Student: What surface does this nanobody cover on its target, a putative HNH endonuclease from Skunavirus?

Target: MKYIKFRERYIVSDAGLIWAIKKDGLKLKKQHISPKGYKKTNIDKVPLFVHRIVMEAFKGKSDLTVDHIDGNKLNNSLDNLEYVTIQENIKRAWNNGANGKRRVFKVAFLYNGLFYENKEDIKESYNEKEVKKIKYKEI

Starting nanobody: QLQLVESGGGLVQAGGSMRLSCAASGSISDYFMGWHRQAPGKQRELVAAIIGDVSIYDDSVKGRFTISRDNTKNTVYLQMNSLKVEDTAVYYCARADSPFGDTFAYWGQGTQVTVSS

In silico complex, binder last:
């Protein structure tokens, strides 16, 4: 198991465990499951996703989306995480559903060659009053 | 029953150096190891901790103290440089209760460090 210091007061392991450094010792951070199935914990009183903490600690900060390679949102081991674009993440879920290894997307919208999780993002991106025929796959 | 035995304490003049050792009766390689100290009338405080290649220091000793370990000898060291009178305390070696534990559960008997002006 590998360890790295995170933001001066924390230690992160490559298994997705996080300790706070306290005056009298160490404290293993409790992790709660968000409504969408991701693990979160408080870092300096700010709730953060564990998968983003692990990736920031070992790979550096990025604006890219973090993908769980095995599709298990509870598995935040470093070897199960990678930075991907939102478009690639949605595309992978679309393709994996066809191959019998499904991601949990109920609906995806394909518009102008790009994937979206909801119609509102399309409307904002293209300033369209009405989103017409959108190809989608329930997954 | 893990045993931890500190050694290397004693009397030293301010500005001097001292090296503490902690011999463990069992493996330390997968555990948080810590040096704590307790001055008279004060609570015990973490001075330094080590796990894998990660070392952590209290701000009061950062840059002056270095924690290290030798896993083949099951020994943890604390190199103390530029010692100050306020570093005077009993120093304790500790190991976490498990590889994923957040509690220092095994403690040595302590070694006195006295820094004279």
């Amino acid at each position: 198991m590998k360890y790295i210091k995170f933001r001066e007061r924390y230690i992160v392991s490559d298994a997705g465990l996080i300790w706070a450094i306290k005056k009298d010792g160490l404290k293993l951070k409790k992790q709660h499951i968000s409504p969408k199935g991701y693990k979160k914990t408080n870092i300096d009183k700010v709730p953060l996703f564990v998968h983003r903490i692990v990736m920031e600690a070992f790979k550096g900060k990025s604006d890219l989306t973090v993908d769980h390679i095995d599709g298990n949102k509870l598995n935040n081991s470093l070897d199960n995480l990678e930075y991907v674009t939102i478009q690639e993440n949605i595309k992978r879920a679309w393709n994996n559903g066809a191959n019998g290894k499904r991601r949990v997307f109920k609906v995806a919208f394909l518009y102008n060659g790009l994937f979206y999780e909801n119609k509102e993002d399309i409307k904002e991106s293209y300033n369209e009053k009405e989103v017409k025929k959108i190809k989608y796959k329930e997954i | 029953q893990l045993q931890l035995v500190e050694s290397g304490g004693g009397l030293v003049q301010a500005g001097g150096s001292m090296r503490l050792s902690c011999a463990a009766s069992g493996s330390i390689s997968d555990y948080f190891m810590g040096w704590h100290r307790q001055a008279p009338g004060k609570q015990r405080e973490l001075v330094a901790a080590i796990i894998g290649d990660v070392s952590i220091y209290d701000d009061s000793v950062k840059g002056r103290f270095t924690i290290s370990r030798d896993n083949t000898k099951n020994t943890v060291y604390l190199q103390m440089n530029s010692l100050k009178v306020e570093d005077t305390a009993v120093y304790y070696c500790a190991r976490a209760d498990s590889p994923f534990g957040d509690t220092f559960a095994y403690w040595g008997q302590g070694t006195q460090v006295t820094v004279s002006s």

Tutor: It covers strands bearing the target's Tyr3, Ile11, Leu17, Trp19, Ile21 and Leu26, a largely hydrophobic patch bordered by lysines. Numbering is sequential along each chain, with no antibody scheme. All structures and outcomes here are computed predictions, untested by experiment.

Student: The first step is Phe32→Met + Ile51→Ser + Asp58→Ser + Phe100→Met. On the target, Phe32 touches Ile11, Trp19 and Leu26, Ile51 meets Tyr3, Asp58 pairs with Lys23, and Phe100 rests against Met1 and Leu17. What happens?

Tutor: The variant underperforms the start by far in silico and cannot be placed reliably. Losing hydrophobic bulk and a salt bridge together may be too much, but no single substitution can be blamed.

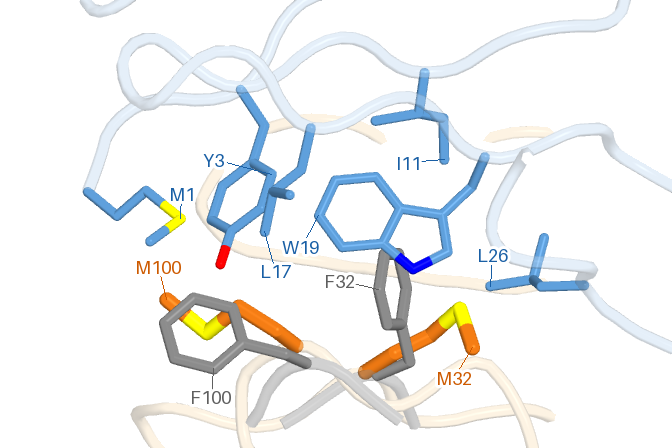
Phe100→Met and Phe32→Met overlaid on the earlier pose, with old side chains gray, new ones orange, and target residues, including Leu17 and Trp19, blue. Each close-up shows one of several predicted models, with close polar atoms joined by dashes; only those that persist from model to model count as bonds in the text.

Student: And Val54→Ile + Phe104→Val? Val54 in CDR2 lies against the target's Tyr3 and Ile4, and Phe104 in CDR3 against its Gly25.

Tutor: This pair underperforms, so the start remains the running best. The pose is uncertain, leaving no contacts to explain why.

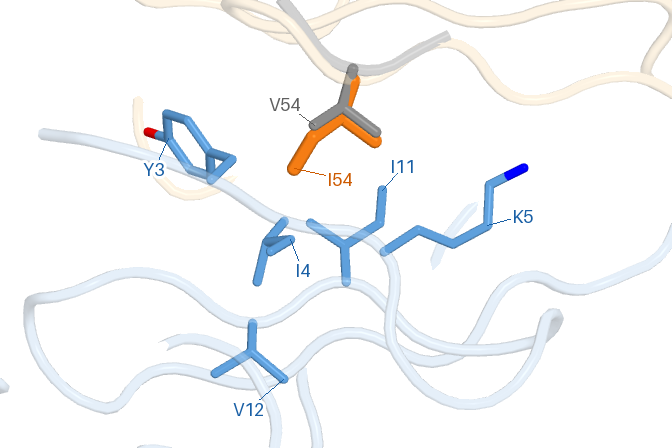
Val54→Ile overlaid on the earlier pose, near target Tyr3, Ile4 and Lys5.

Student: What about Phe100→Ile alone, replacing the CDR3 ring beside the target's Met1 and Leu17?

Tutor: It outperforms the start by a wide margin and becomes the running best. Ile100 keeps the Leu17 contact, while binder Leu46, Ile56 and Phe104 gain target Ile21, Arg9 and Leu26, respectively. A smaller aliphatic side chain probably lets the surrounding interface settle closer.

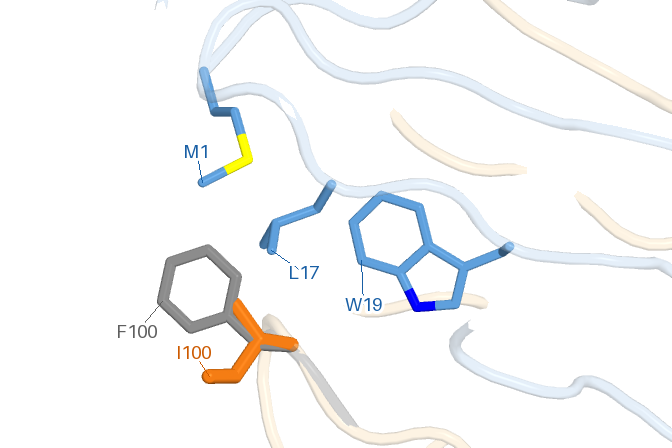
Phe100→Ile with target Met1, Leu17 and Trp19.

Student: Next is Ile51→Phe + Asp102→Met. Ile51 in CDR2 now touches target Tyr3 and Ile11, and Asp102 in CDR3 touches target Lys27 and Leu28.

Tutor: That underperforms heavily, with no dependable pose. The ring may crowd its site, or methionine may be a poor replacement for a polar group.

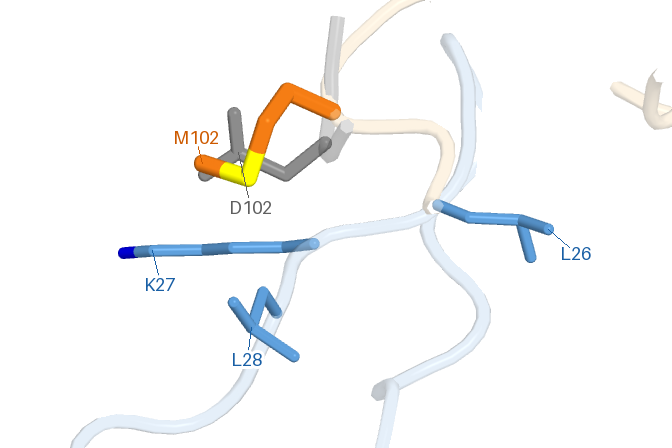
Asp102→Met with target Leu26, Lys27 and Leu28.

Student: How does Ile51→Leu + Asp102→Val fare at those same contacts?

Tutor: It also falls far below the running best, and its placement is unresolved. Both new side chains are hydrophobic, so that property alone seems insufficient.

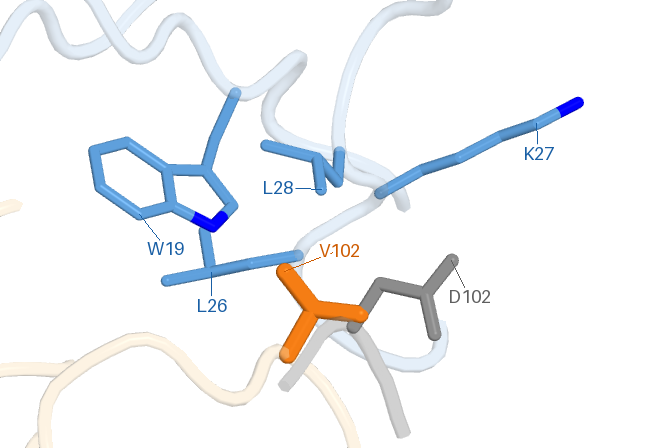
Asp102→Val with target Trp19, Lys27 and Leu28.

Student: And Asp102→Ile by itself, where aspartate meets the target's Lys27 and Leu28?

Tutor: This one substitution underperforms severely in silico and leaves no trustworthy pose. Position 102 probably disfavors a greasy side chain, which could also contribute to the previous two results.

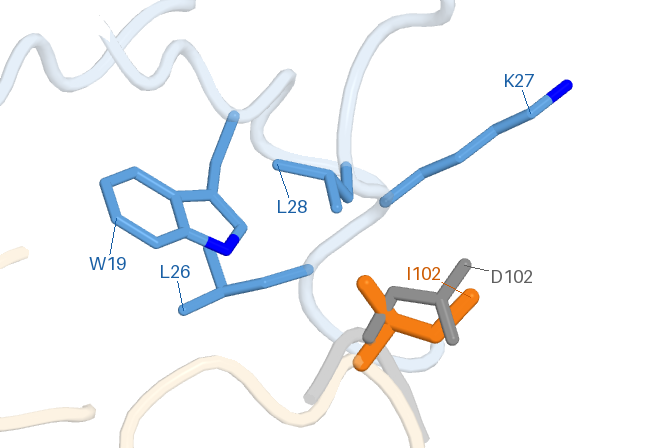
Asp102→Ile with target Trp19, Lys27 and Leu28.

Student: Then comes Phe32→Pro + Asp58→Ile + Asp102→Arg + Phe104→Leu. On the target, Phe32 touches Trp19 and Leu26, Asp58 pairs with Lys23, Asp102 meets Lys27 and Leu28, and Phe104 covers Leu26.

Tutor: The combination underperforms by a long way, without a reliable pose. Proline might distort the CDR1 backbone and arginine might repel Lys27, but their effects cannot be separated.

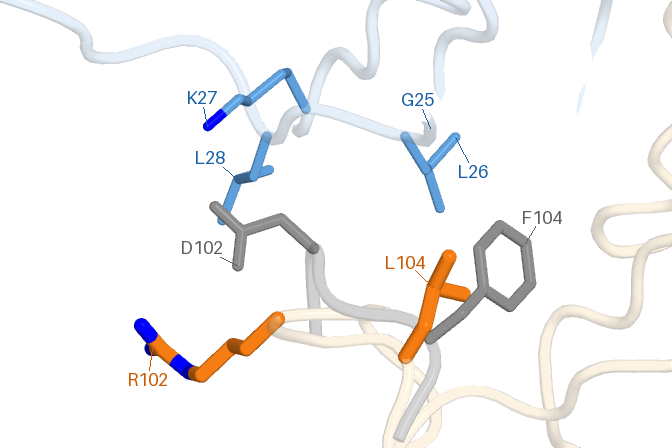
Asp102→Arg and Phe104→Leu overlaid on the earlier pose, near target Gly25 through Leu28.

Student: What does Ile51→Leu do alone, given isoleucine's contacts with target Tyr3 and Ile11?

Tutor: It underperforms greatly. Leu51 retains only Tyr3, and binder Leu46, Val54 and Ile56 lose target Ile21, Lys5 and Arg9, respectively. Leucine is the same size as isoleucine but branches farther from the backbone, so shape appears to matter here.

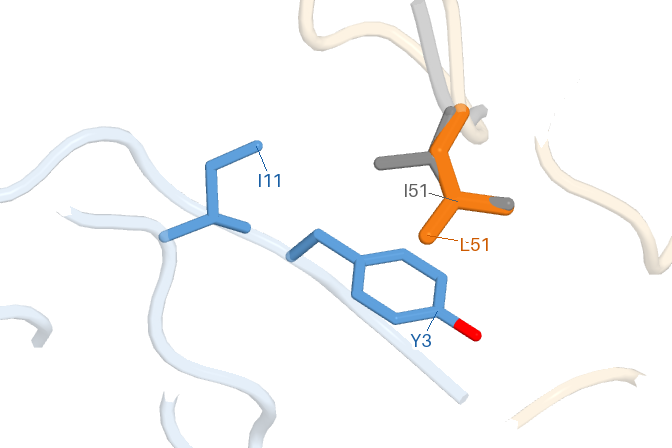
Ile51→Leu with target Tyr3 and Ile11.

Student: How about Pro99→Gly + Ile100→Leu? Pro99 grazes the target's Tyr3, and Ile100 sits against its Leu17.

Tutor: The result is about level, so the running best stays. Gly99 has no consistent partner, and Leu100 just brushes target Leu28. Gains elsewhere, including a hydrogen bond from binder His36 to the target's Asp24 backbone, may offset losses such as binder Ile51's contact with Ile11.

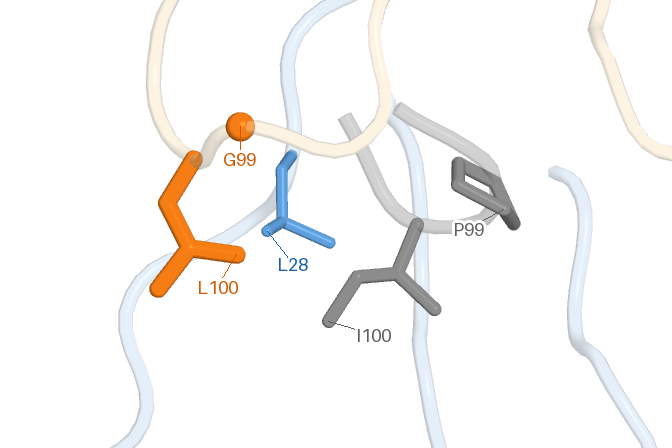
Ile100→Leu and Pro99→Gly near target Leu28, with the old binder overlaid on the new pose.

Student: Next is Ile56→Val + Asp102→Ser. Ile56 in CDR2 contacts target Arg9, Ile11 and Ile21, while Asp102 still meets Lys27 and Leu28.

Tutor: This outperforms in silico, and both substitutions carry forward. Val56 trades Arg9 for the target's Lys5, keeping Ile11 and Ile21. Ser102 only skims target Leu26, Lys27 and Leu28. A small, neutral polar group may suit that spot, though this step cannot assign the credit.

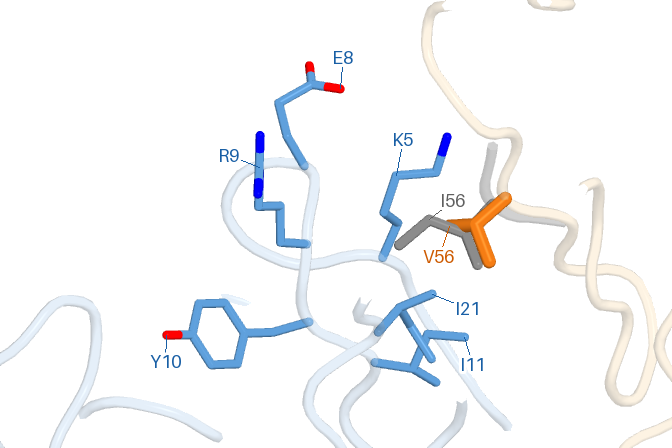
Ile56→Val with target Lys5, Arg9, Ile11 and Ile21.

Student: And Val56→Gly + Ile100→Leu, with Val56 on target Lys5, Ile11 and Ile21, and Ile100 on Leu17?

Tutor: The pair underperforms the running best. Gly56 hardly reaches the target, Leu100 moves to its Met1, and binder Lys62 loses a salt bridge to Glu8. Since leucine at 100 seems tolerated in the earlier pairing, the missing side chain at 56 is the likelier cause.

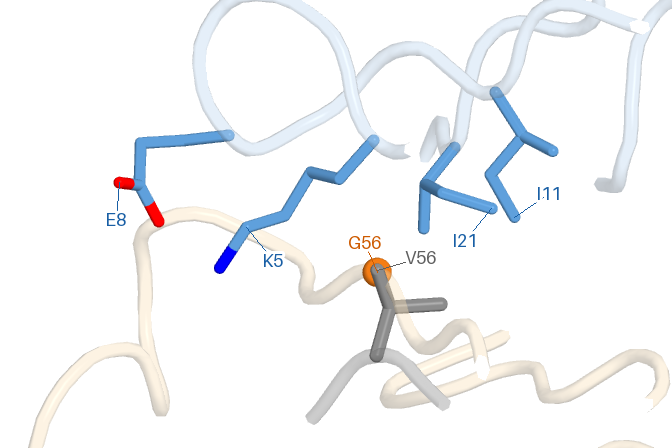
Val56→Gly with target Lys5, Glu8, Ile11 and Ile21.

Student: What if Val56→Ile restores isoleucine against the target's Lys5, Ile11 and Ile21?

Tutor: Performance is essentially unchanged, as are the contacts, and Val56 stays. Either side chain apparently fills the site, which suggests that Asp102→Ser supplies the earlier gain.

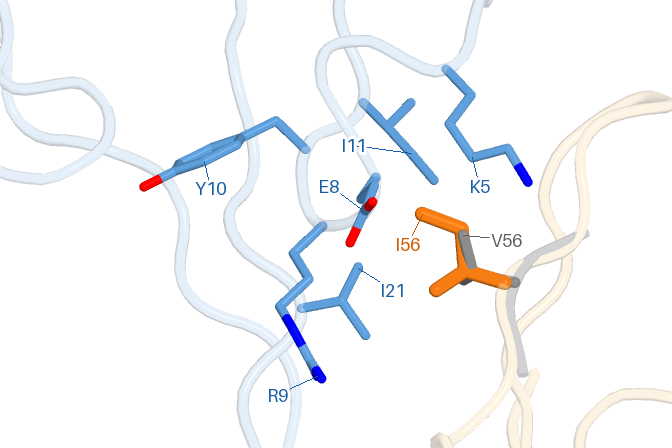
Val56→Ile with target Lys5, Ile11 and Ile21.

Student: Now Asp58→Gly + Pro99→Trp + Gly101→Tyr + Ser102→Gln. On the target, Asp58 pairs with Lys23, Pro99 grazes Tyr3 and Trp19, Gly101's backbone hydrogen-bonds to Trp19, and Ser102 skims Leu26 through Leu28.

Tutor: Together they outperform the running best and replace it, with a shifted pose. Trp99 lies against target Met1, Lys106, Val107, Ala108, Glu117 and Tyr136, and its backbone hydrogen-bonds to Tyr3. Tyr101 keeps the Trp19 bond, touches target Leu17, Leu28 and Phe115, and hydrogen-bonds to Phe115's backbone. Gln102 hydrogen-bonds to Tyr3 and rests on Trp19.

Gly58 has no stable contact, and the salt bridges to Lys23 disappear, while binder Asp30 gains one with Lys106. The broader aromatic coverage plausibly outweighs the losses, but no substitution is isolated.

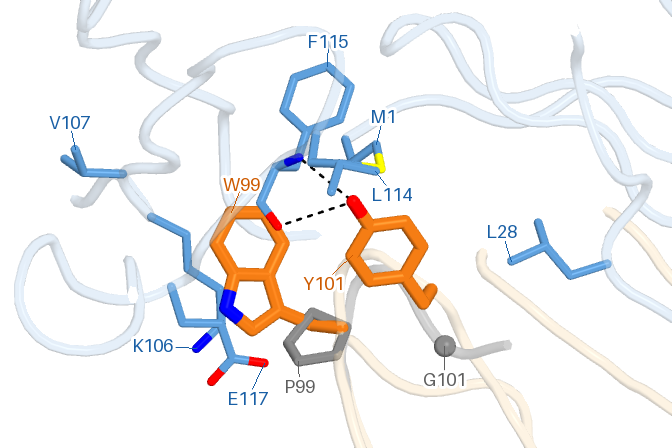
Pro99→Trp and Gly101→Tyr near target Met1, Lys106, Phe115 and Glu117, with the old binder overlaid on the new pose.

Student: What about Ile51→Thr, now that Ile51 touches target Tyr3 and Ile139?

Tutor: Threonine underperforms in silico and is not kept. It holds Tyr3 but loses Ile139, and binder Phe32 and Val54 both lose target Ile11. Although it branches like isoleucine, it is probably too short or too polar.

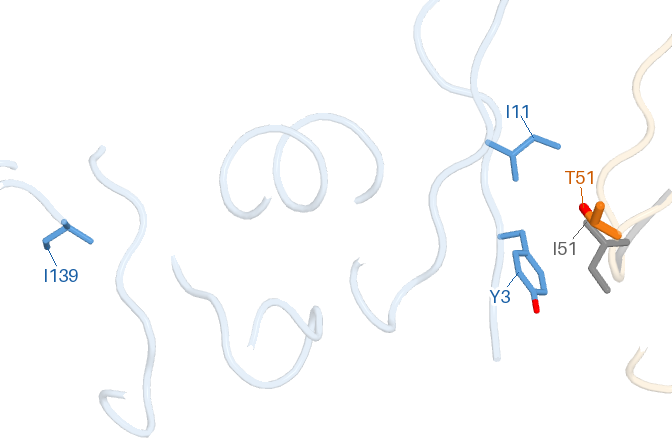
Ile51→Thr with target Tyr3, Ile11 and Ile139.

Student: And Gly52→Met, where the CDR2 glycine lightly contacts target Ile139?

Tutor: It underperforms the running best. Met52 reaches target Tyr3, but binder Asp30 loses its packing and salt bridge with Lys106. The added bulk may nudge CDR1 away from that edge.

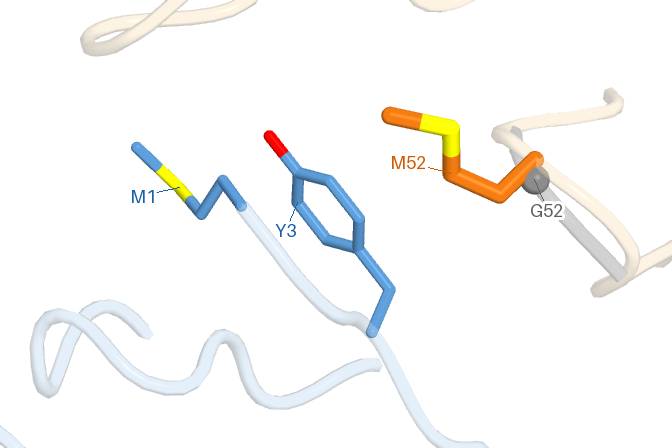
Gly52→Met near target Met1 and Tyr3, with the old binder overlaid on the new pose.

Student: Which design ranks highest overall?

Tutor: The one differing from the start by Ile56→Val + Asp58→Gly + Pro99→Trp + Phe100→Ile + Gly101→Tyr + Asp102→Gln. It far outperforms the start in silico, with a confidently predicted interface.

Its sequence: QLQLVESGGGLVQAGGSMRLSCAASGSISDYFMGWHRQAPGKQRELVAAIIGDVSVYGDSVKGRFTISRDNTKNTVYLQMNSLKVEDTAVYYCARADSWIYQTFAYWGQGTQVTVSS

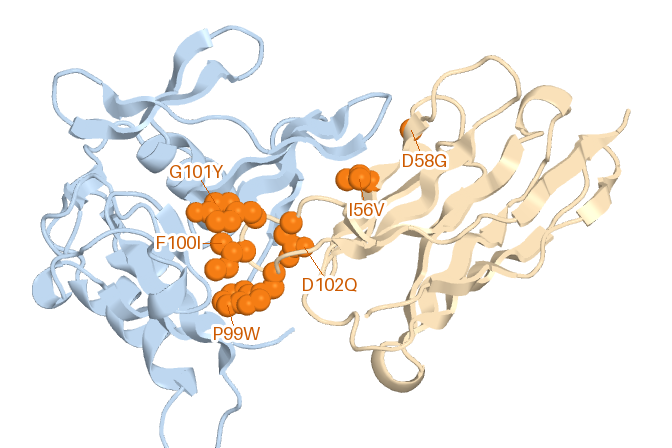
The whole final complex, with the target pale blue, the binder pale orange and side chains that differ from the start as orange spheres.

Student: So what does this target want from a binder?

Tutor: The predictions favor closely fitted hydrophobic cover. Binder Phe32 spans target Tyr3, Ile11, Trp19 and Leu26, supported by Ile51, Val54, Phe104 and either valine or isoleucine at 56. Framework Leu46 adds a backbone hydrogen bond to target Lys23.

In CDR3, they favor isoleucine over phenylalanine at 100, and Trp99, Tyr101 and Gln102 as a group, with the rings reaching toward target Lys106, Phe115 and Glu117. The salt bridges to Lys23 appear dispensable in that arrangement.

For predicted binding, avoid leucine or threonine at binder position 51, methionine's bulk at 52, greasy side chains at 102, and probably glycine at 56.